# Mutational analysis of a nanobody designed against LSm3

LSm3, the U6 snRNA-associated Sm-like protein 3, is a subunit of ring-shaped RNA-binding complexes. The site studied here lay mainly on its β-strands, where hydrophobic side chains were bordered by polar and charged ones.

Target sequence: MADEVDQQQTTNTVEEPLDLIRLSLDERIYVKMRNDRELRGRLHAYDQHLNMILGDVEETVTTIEIDEETYEEIYKSTKRNIPMLFVRGDGVVLVAPPLRVG

Starting nanobody sequence: QVQLVESGGGLVQAGGSLRLSCAASGYTDGILFMGWFRQAPGKEREGVAAMDLESDLTLYADSVKGRFTISRDKGKNTVYLQMDSLKPEDTATYYCAAEVKLSSDDYSQHWGQGTQVTVSS

All structures and binding effects described here were inferred by computation, and none was observed experimentally. Residues were numbered sequentially along each chain, without an antibody numbering scheme.

Initially, nanobody residues Phe33, Phe37, Ala50 and Leu59 together covered target Ile53, Met84 and Phe86, while nanobody Glu44 and Asp52 formed salt bridges with target Arg42 and Arg88, respectively. Each variant was made from, and compared with, the best design so far, termed the reference.

## 1. A50G, L57F and E99T

This variant was predicted to be about indistinguishable from the starting design, which remained the reference. In CDR2, Gly50 only grazed target Ile53 and Phe86, against which alanine had packed, and Phe57 exchanged target Asn51 for Arg88. In CDR3, Thr99 gained a hydrogen bond to the target's Met84 backbone, but framework Gly47 lost its bond to target His44. Gains and losses may have cancelled.

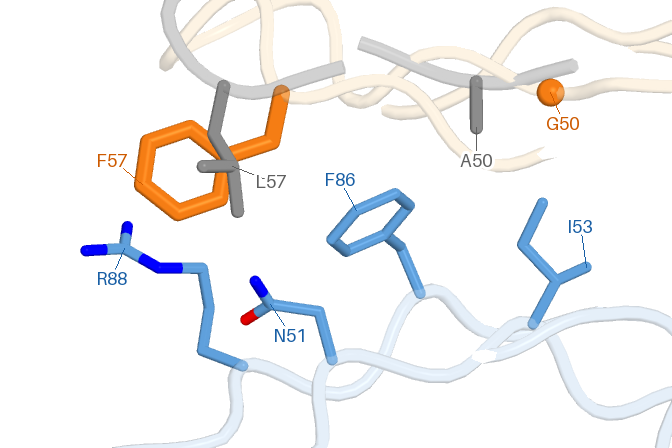
L57F and A50G near target Asn51, Ile53, Phe86 and Arg88, with old side chains gray, new ones orange and target residues blue. Dashes in these pictures mark polar contacts in a single prediction; some don't hold up in repeat predictions, and the text doesn't count them.

## 2. G35F and Q109D

Predicted binding improved, and this variant became the reference. In CDR1, Gly35 had made no stable contact, whereas Phe35 lay against target Ile53, Met84, Leu85 and Phe86, taking over some contacts from nanobody Phe33 and Phe37. Asp109 in CDR3 retained target Pro83 and Met84 but lost Ile82. An aromatic ring filling space over a hydrophobic patch was the likelier explanation, although neither mutation was tested alone.

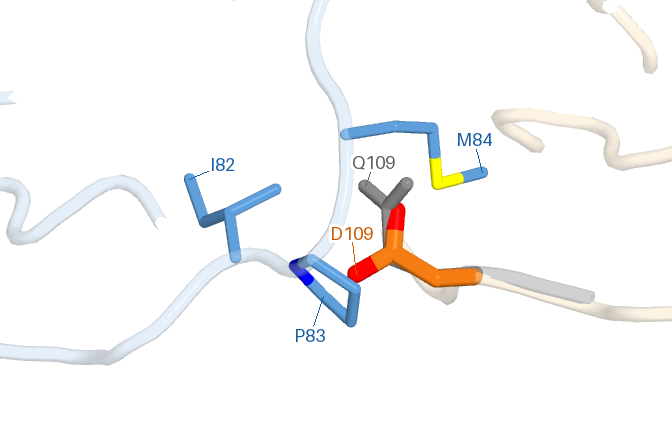
Q109D beside target Ile82, Pro83 and Met84.

## 3. Y107E and D109A

With these CDR3 mutations, modelled engagement was greatly enhanced, and both were carried forward. Tyr107 had only brushed target Arg80, whereas Glu107 formed a backbone hydrogen bond with it. Ala109 kept the packing on target Pro83 and Met84, perhaps sparing the cost of holding a charge against nonpolar groups. Nanobody Glu99 also gained a hydrogen bond to the target's Phe86 backbone.

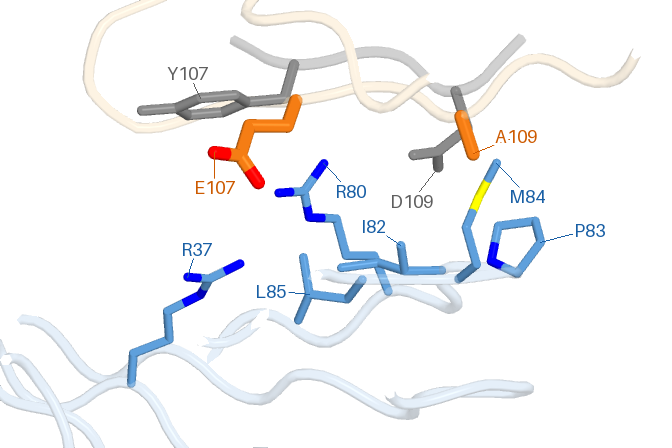
D109A and Y107E with target Arg80, Ile82, Pro83 and Met84.

## 4. D52S and H110P

This variant was expected to bind far less avidly and was discarded. Asp52 in CDR2 had paired with target Arg88, while His110 in CDR3 had scarcely reached target Met84. The new complex could not be modelled reliably, so loss of the salt bridge and backbone distortion by proline remained conjectures.

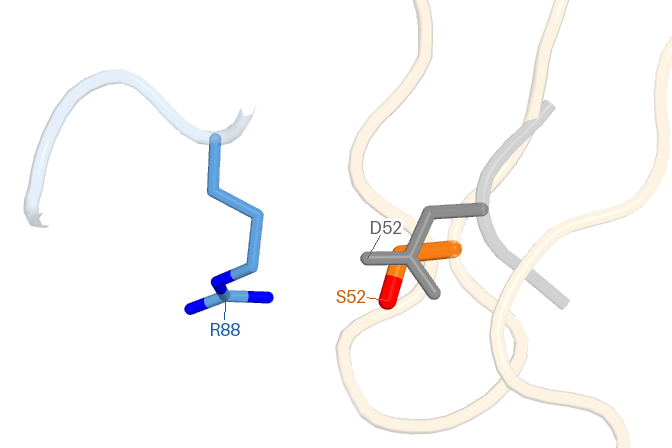
D52S with target Arg88.

## 5. F33N and A109Q

The nanobody was predicted to bind much worse with this pair, leaving the reference unchanged. Asn33 in CDR1 kept contact with target Phe86 but lost Arg88. Gln109 made only glancing contacts where alanine had rested on target Pro83 and Met84, and nanobody Glu99 lost its hydrogen bond. The longer side chain at 109 may have disturbed a close fit.

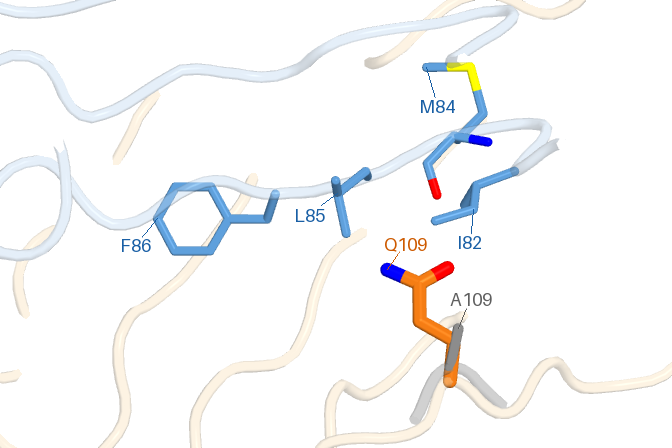
A109Q near target Ile82, Met84 and Leu85, with the old binder laid onto the new pose.

## 6. F35G and D105G

The computed interaction was much looser than that of the reference, and neither mutation was kept. Removing the Phe35 ring abolished its packing on target Ile53, Met84, Leu85 and Phe86, and nanobody Ala109 also disengaged. CDR3 position 105 had no persistent contact before or after, which pointed to the missing ring as the likelier cause.

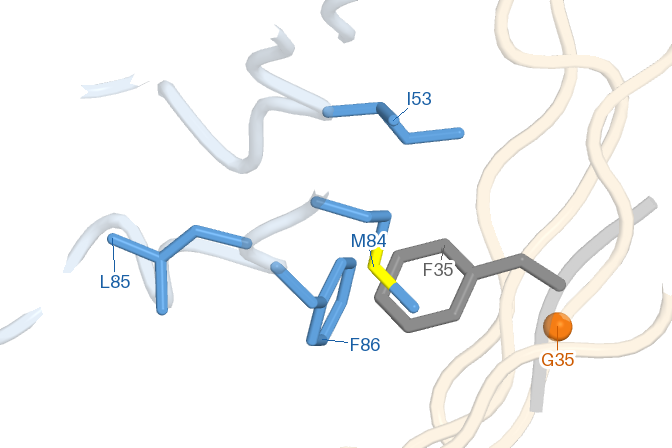
F35G opposite target Ile53, Met84, Leu85 and Phe86.

## 7. F33R, D52E and L59D

Predicted binding deteriorated sharply, so the reference stood. Leu59 in CDR2 had spanned target Ala45 to Asp47, Asn51 to Ile53, and Phe86. The nanobody now docked differently, with Asp59 against target Met84, Arg33 hydrogen-bonded to target His44, and Glu52 lacking the bridge to target Arg88. Charges at two hydrophobic packing positions probably disfavored the original arrangement.

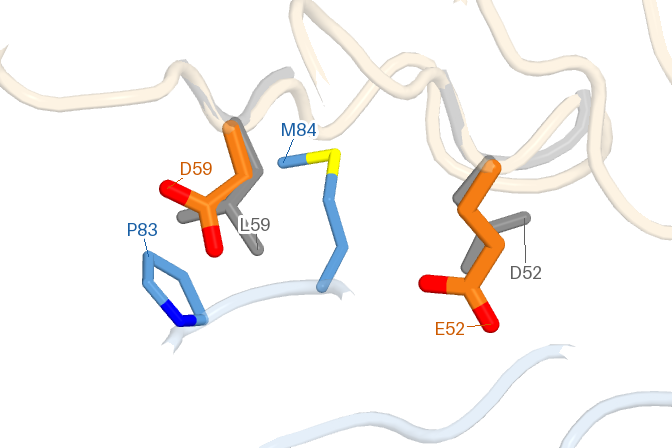
L59D and D52E with target Pro83 and Met84, the old binder being superposed on the new pose.

## 8. A98W and D105E

With this CDR3 pair, engagement was predicted to be severely impaired, and the variant was set aside. Ala98 had lightly touched target Met84, but Trp98 found no lasting contact, and Glu105 merely skimmed target Arg80. The nanobody shifted, losing its Glu99 hydrogen bond and Ala109 packing, possibly because the bulky indole displaced the loop.

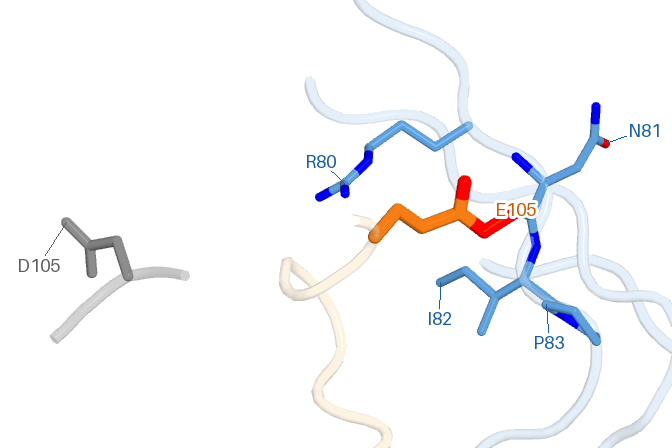
D105E near target Arg80 to Pro83, with the old binder overlaid on the new pose.

## 9. F33H and A50R

The modelled nanobody bound far less avidly, and the reference was retained. Phe33 and Ala50 had both packed against target Phe86. In a different binding orientation, Arg50 hydrogen-bonded to target His44 and contacted Met84, while His33 only grazed target His44. Arginine was plausibly too large and polar for alanine's place beside target Ile53 and Phe86.

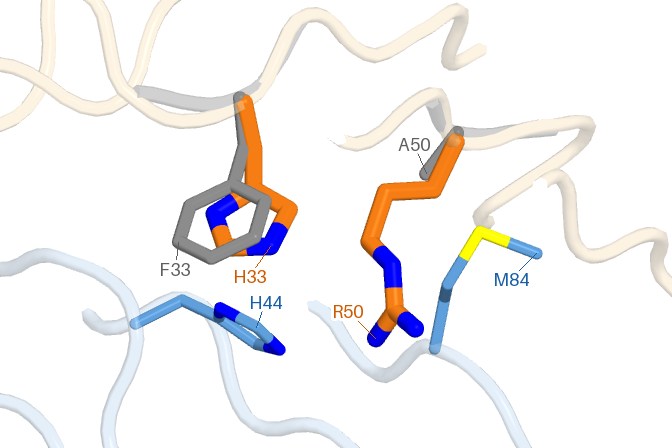
A50R and F33H near target His44 and Met84, with the old binder laid onto the new pose.

## 10. A97F, D106N and A109P

These CDR3 mutations gave much worse predicted binding and were dropped. Phe97 reached target Pro83 as well as Met84, but nanobody Pro109 and Trp111 no longer packed on that methionine. Asn106 lacked the salt bridge that aspartate had made with target Arg80. Crowding and the lost charge pair may both have contributed.

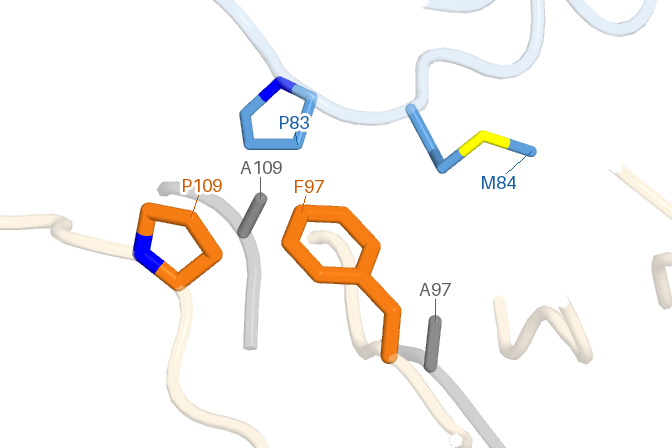
A97F and A109P beside target Pro83 and Met84.

## 11. F33Q, L53S and E99Q

This variant was predicted to bind more tightly and became the reference. Gln33 still packed on target Phe86 and added a hydrogen bond to its backbone, which a phenyl ring could not supply. Gln99 bonded to the target backbone at Met84 instead of Phe86, and nanobody Asp52 gained packing on target Phe86 and Arg88. CDR2 position 53 made no stable contact in either form. Amides may have suited the exposed strand backbone, although the individual contributions were unresolved.

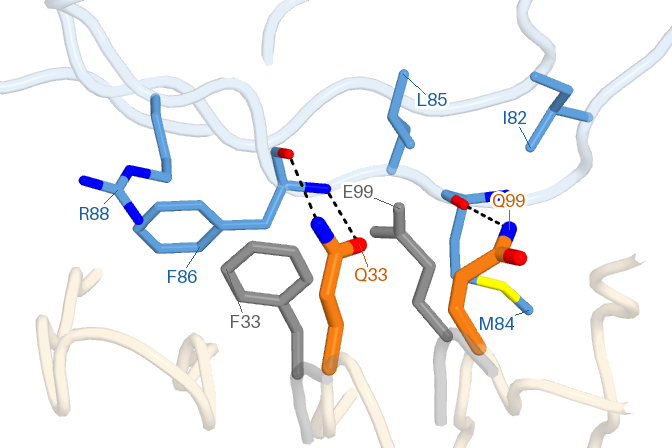
F33Q and E99Q along target Met84, Leu85, Phe86 and Arg88.

## 12. A50L, L57Y and Q99W

Computed binding deteriorated, and the variant was not adopted. Leu50 kept alanine's partners, Tyr57 gained hydrogen bonds to target Asp47 and Asn51, and Trp99 packed on target Ile82, Met84 and Leu85. However, nanobody positions 33 and 99 both lost their bonds to the target backbone, for which the added contacts apparently did not compensate.

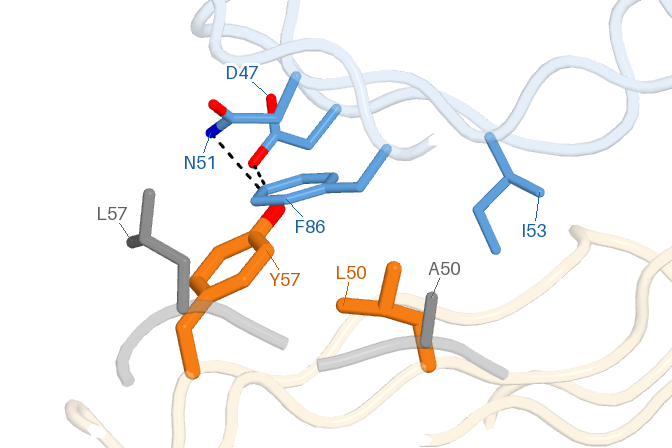
L57Y and A50L with target Asp47, Asn51, Ile53 and Phe86.

## 13. A97V and Q99Y

Engagement was expected to be greatly impaired by this pair, so the reference held. Val97 lost alanine's packing on target Met84, and Tyr99 gave up the bond to that residue's backbone for a faint contact with target Arg80. Nanobody Ala109 also left the methionine, suggesting that this region accommodated extra bulk poorly.

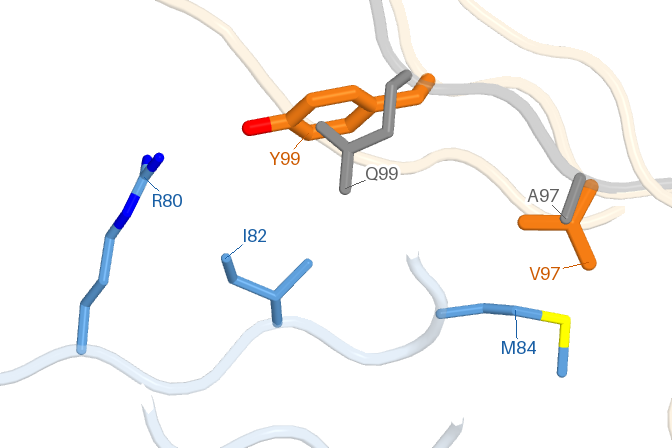
Q99Y and A97V near target Arg80, Ile82 and Met84.

## 14. Q33I, L57S and A109I

With these mutations, the nanobody was predicted to bind much less avidly, and none was retained. Ile33 touched target Phe86 without glutamine's hydrogen bond, Ser57 lost already marginal contacts, and Ile109 met target Ile82 instead of Pro83 and Met84. The pose shifted, and nanobody Phe35 lost target Ile53 and Leu85, consistent with a disturbed central fit.

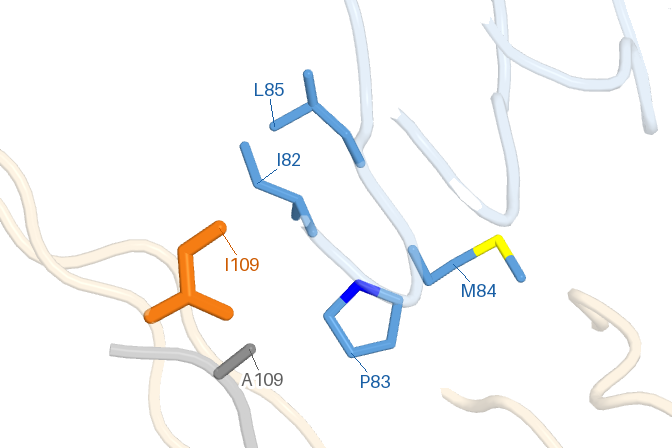
A109I beside target Ile82 to Leu85.

## 15. Q33F and F35G

This double reversion bound far worse in the model and was rejected. Phe33 packed on target Phe86 without hydrogen-bonding to it, Gly35 lost the ring's hydrophobic contacts, and nanobody Gln99 released the target's Met84 backbone. Renewed packing of framework Phe37 on target Ile53 seemed an inadequate substitute.

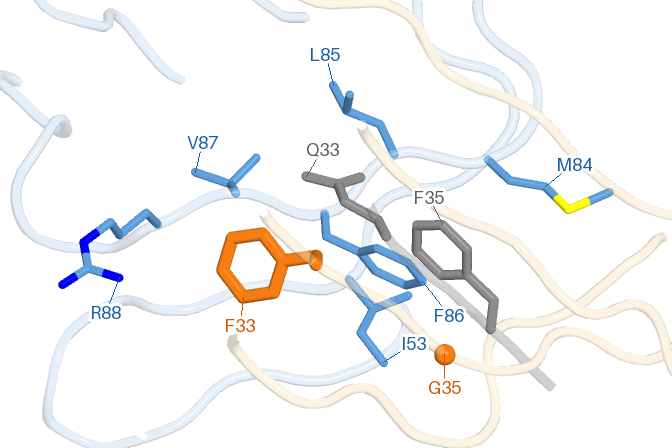
Q33F and F35G with target Ile53, Met84, Leu85 and Phe86.

## 16. F35G and K101E

The predicted complex was much looser, and the reference was kept. Gly35 retained only a trace of contact with target Met84, while CDR3 position 101 had no steady partner as lysine or glutamate. Nanobody Ala50, Ala109 and Trp111 also lost packing, suggesting that the ring had helped seat its neighbors.

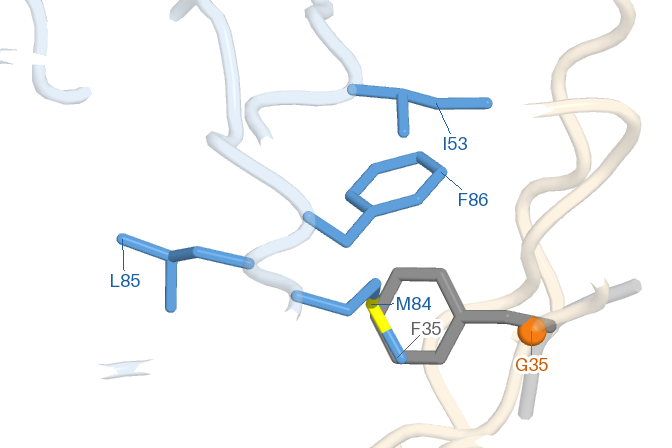
F35G facing target Ile53, Met84, Leu85 and Phe86.

## Final design and requirements of the site

Variant 11 was the best design, with far better predicted binding than the starting nanobody. It carried F33Q, G35F, L53S, E99Q, Y107E and Q109A.

Final sequence: QVQLVESGGGLVQAGGSLRLSCAASGYTDGILQMFWFRQAPGKEREGVAAMDSESDLTLYADSVKGRFTISRDKGKNTVYLQMDSLKPEDTATYYCAAQVKLSSDDESAHWGQGTQVTVSS

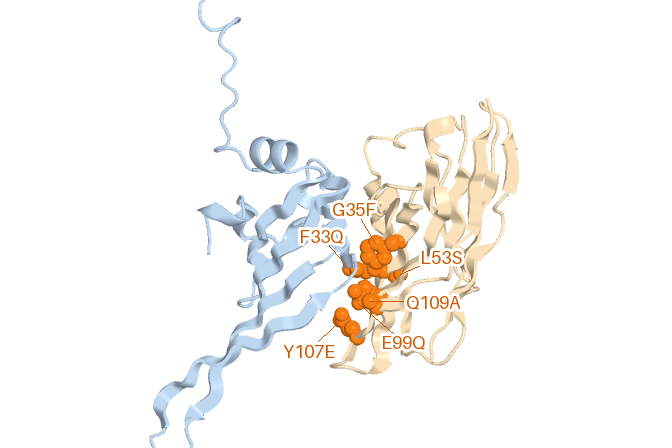
The final complex, with the target pale blue, the binder pale orange and side chains that differ from the start as orange spheres.

Because mutations were always combined, preferences at single positions remained inferences. The predictions most consistently favored an aromatic ring at nanobody position 35, over target Ile53, Met84, Leu85 and Phe86: every variant that restored glycine fared far worse. Around it, they favored hydrophobic packing from nanobody Phe37, Leu59 and Trp111, with small alanines at 50, 97 and 109.

Among polar contacts, the predictions favored glutamines at nanobody positions 33 and 99, bonded to the target backbone at Phe86 and Met84. The best model also paired nanobody Glu44 with target Arg42, and nanobody Asp52 and Glu54 with target Arg88. The predictions disfavored combinations that placed charges at nanobody positions 33, 50 or 59, replaced Asp52, introduced proline at 109 or 110, or added bulk at 97 to 99 or 109.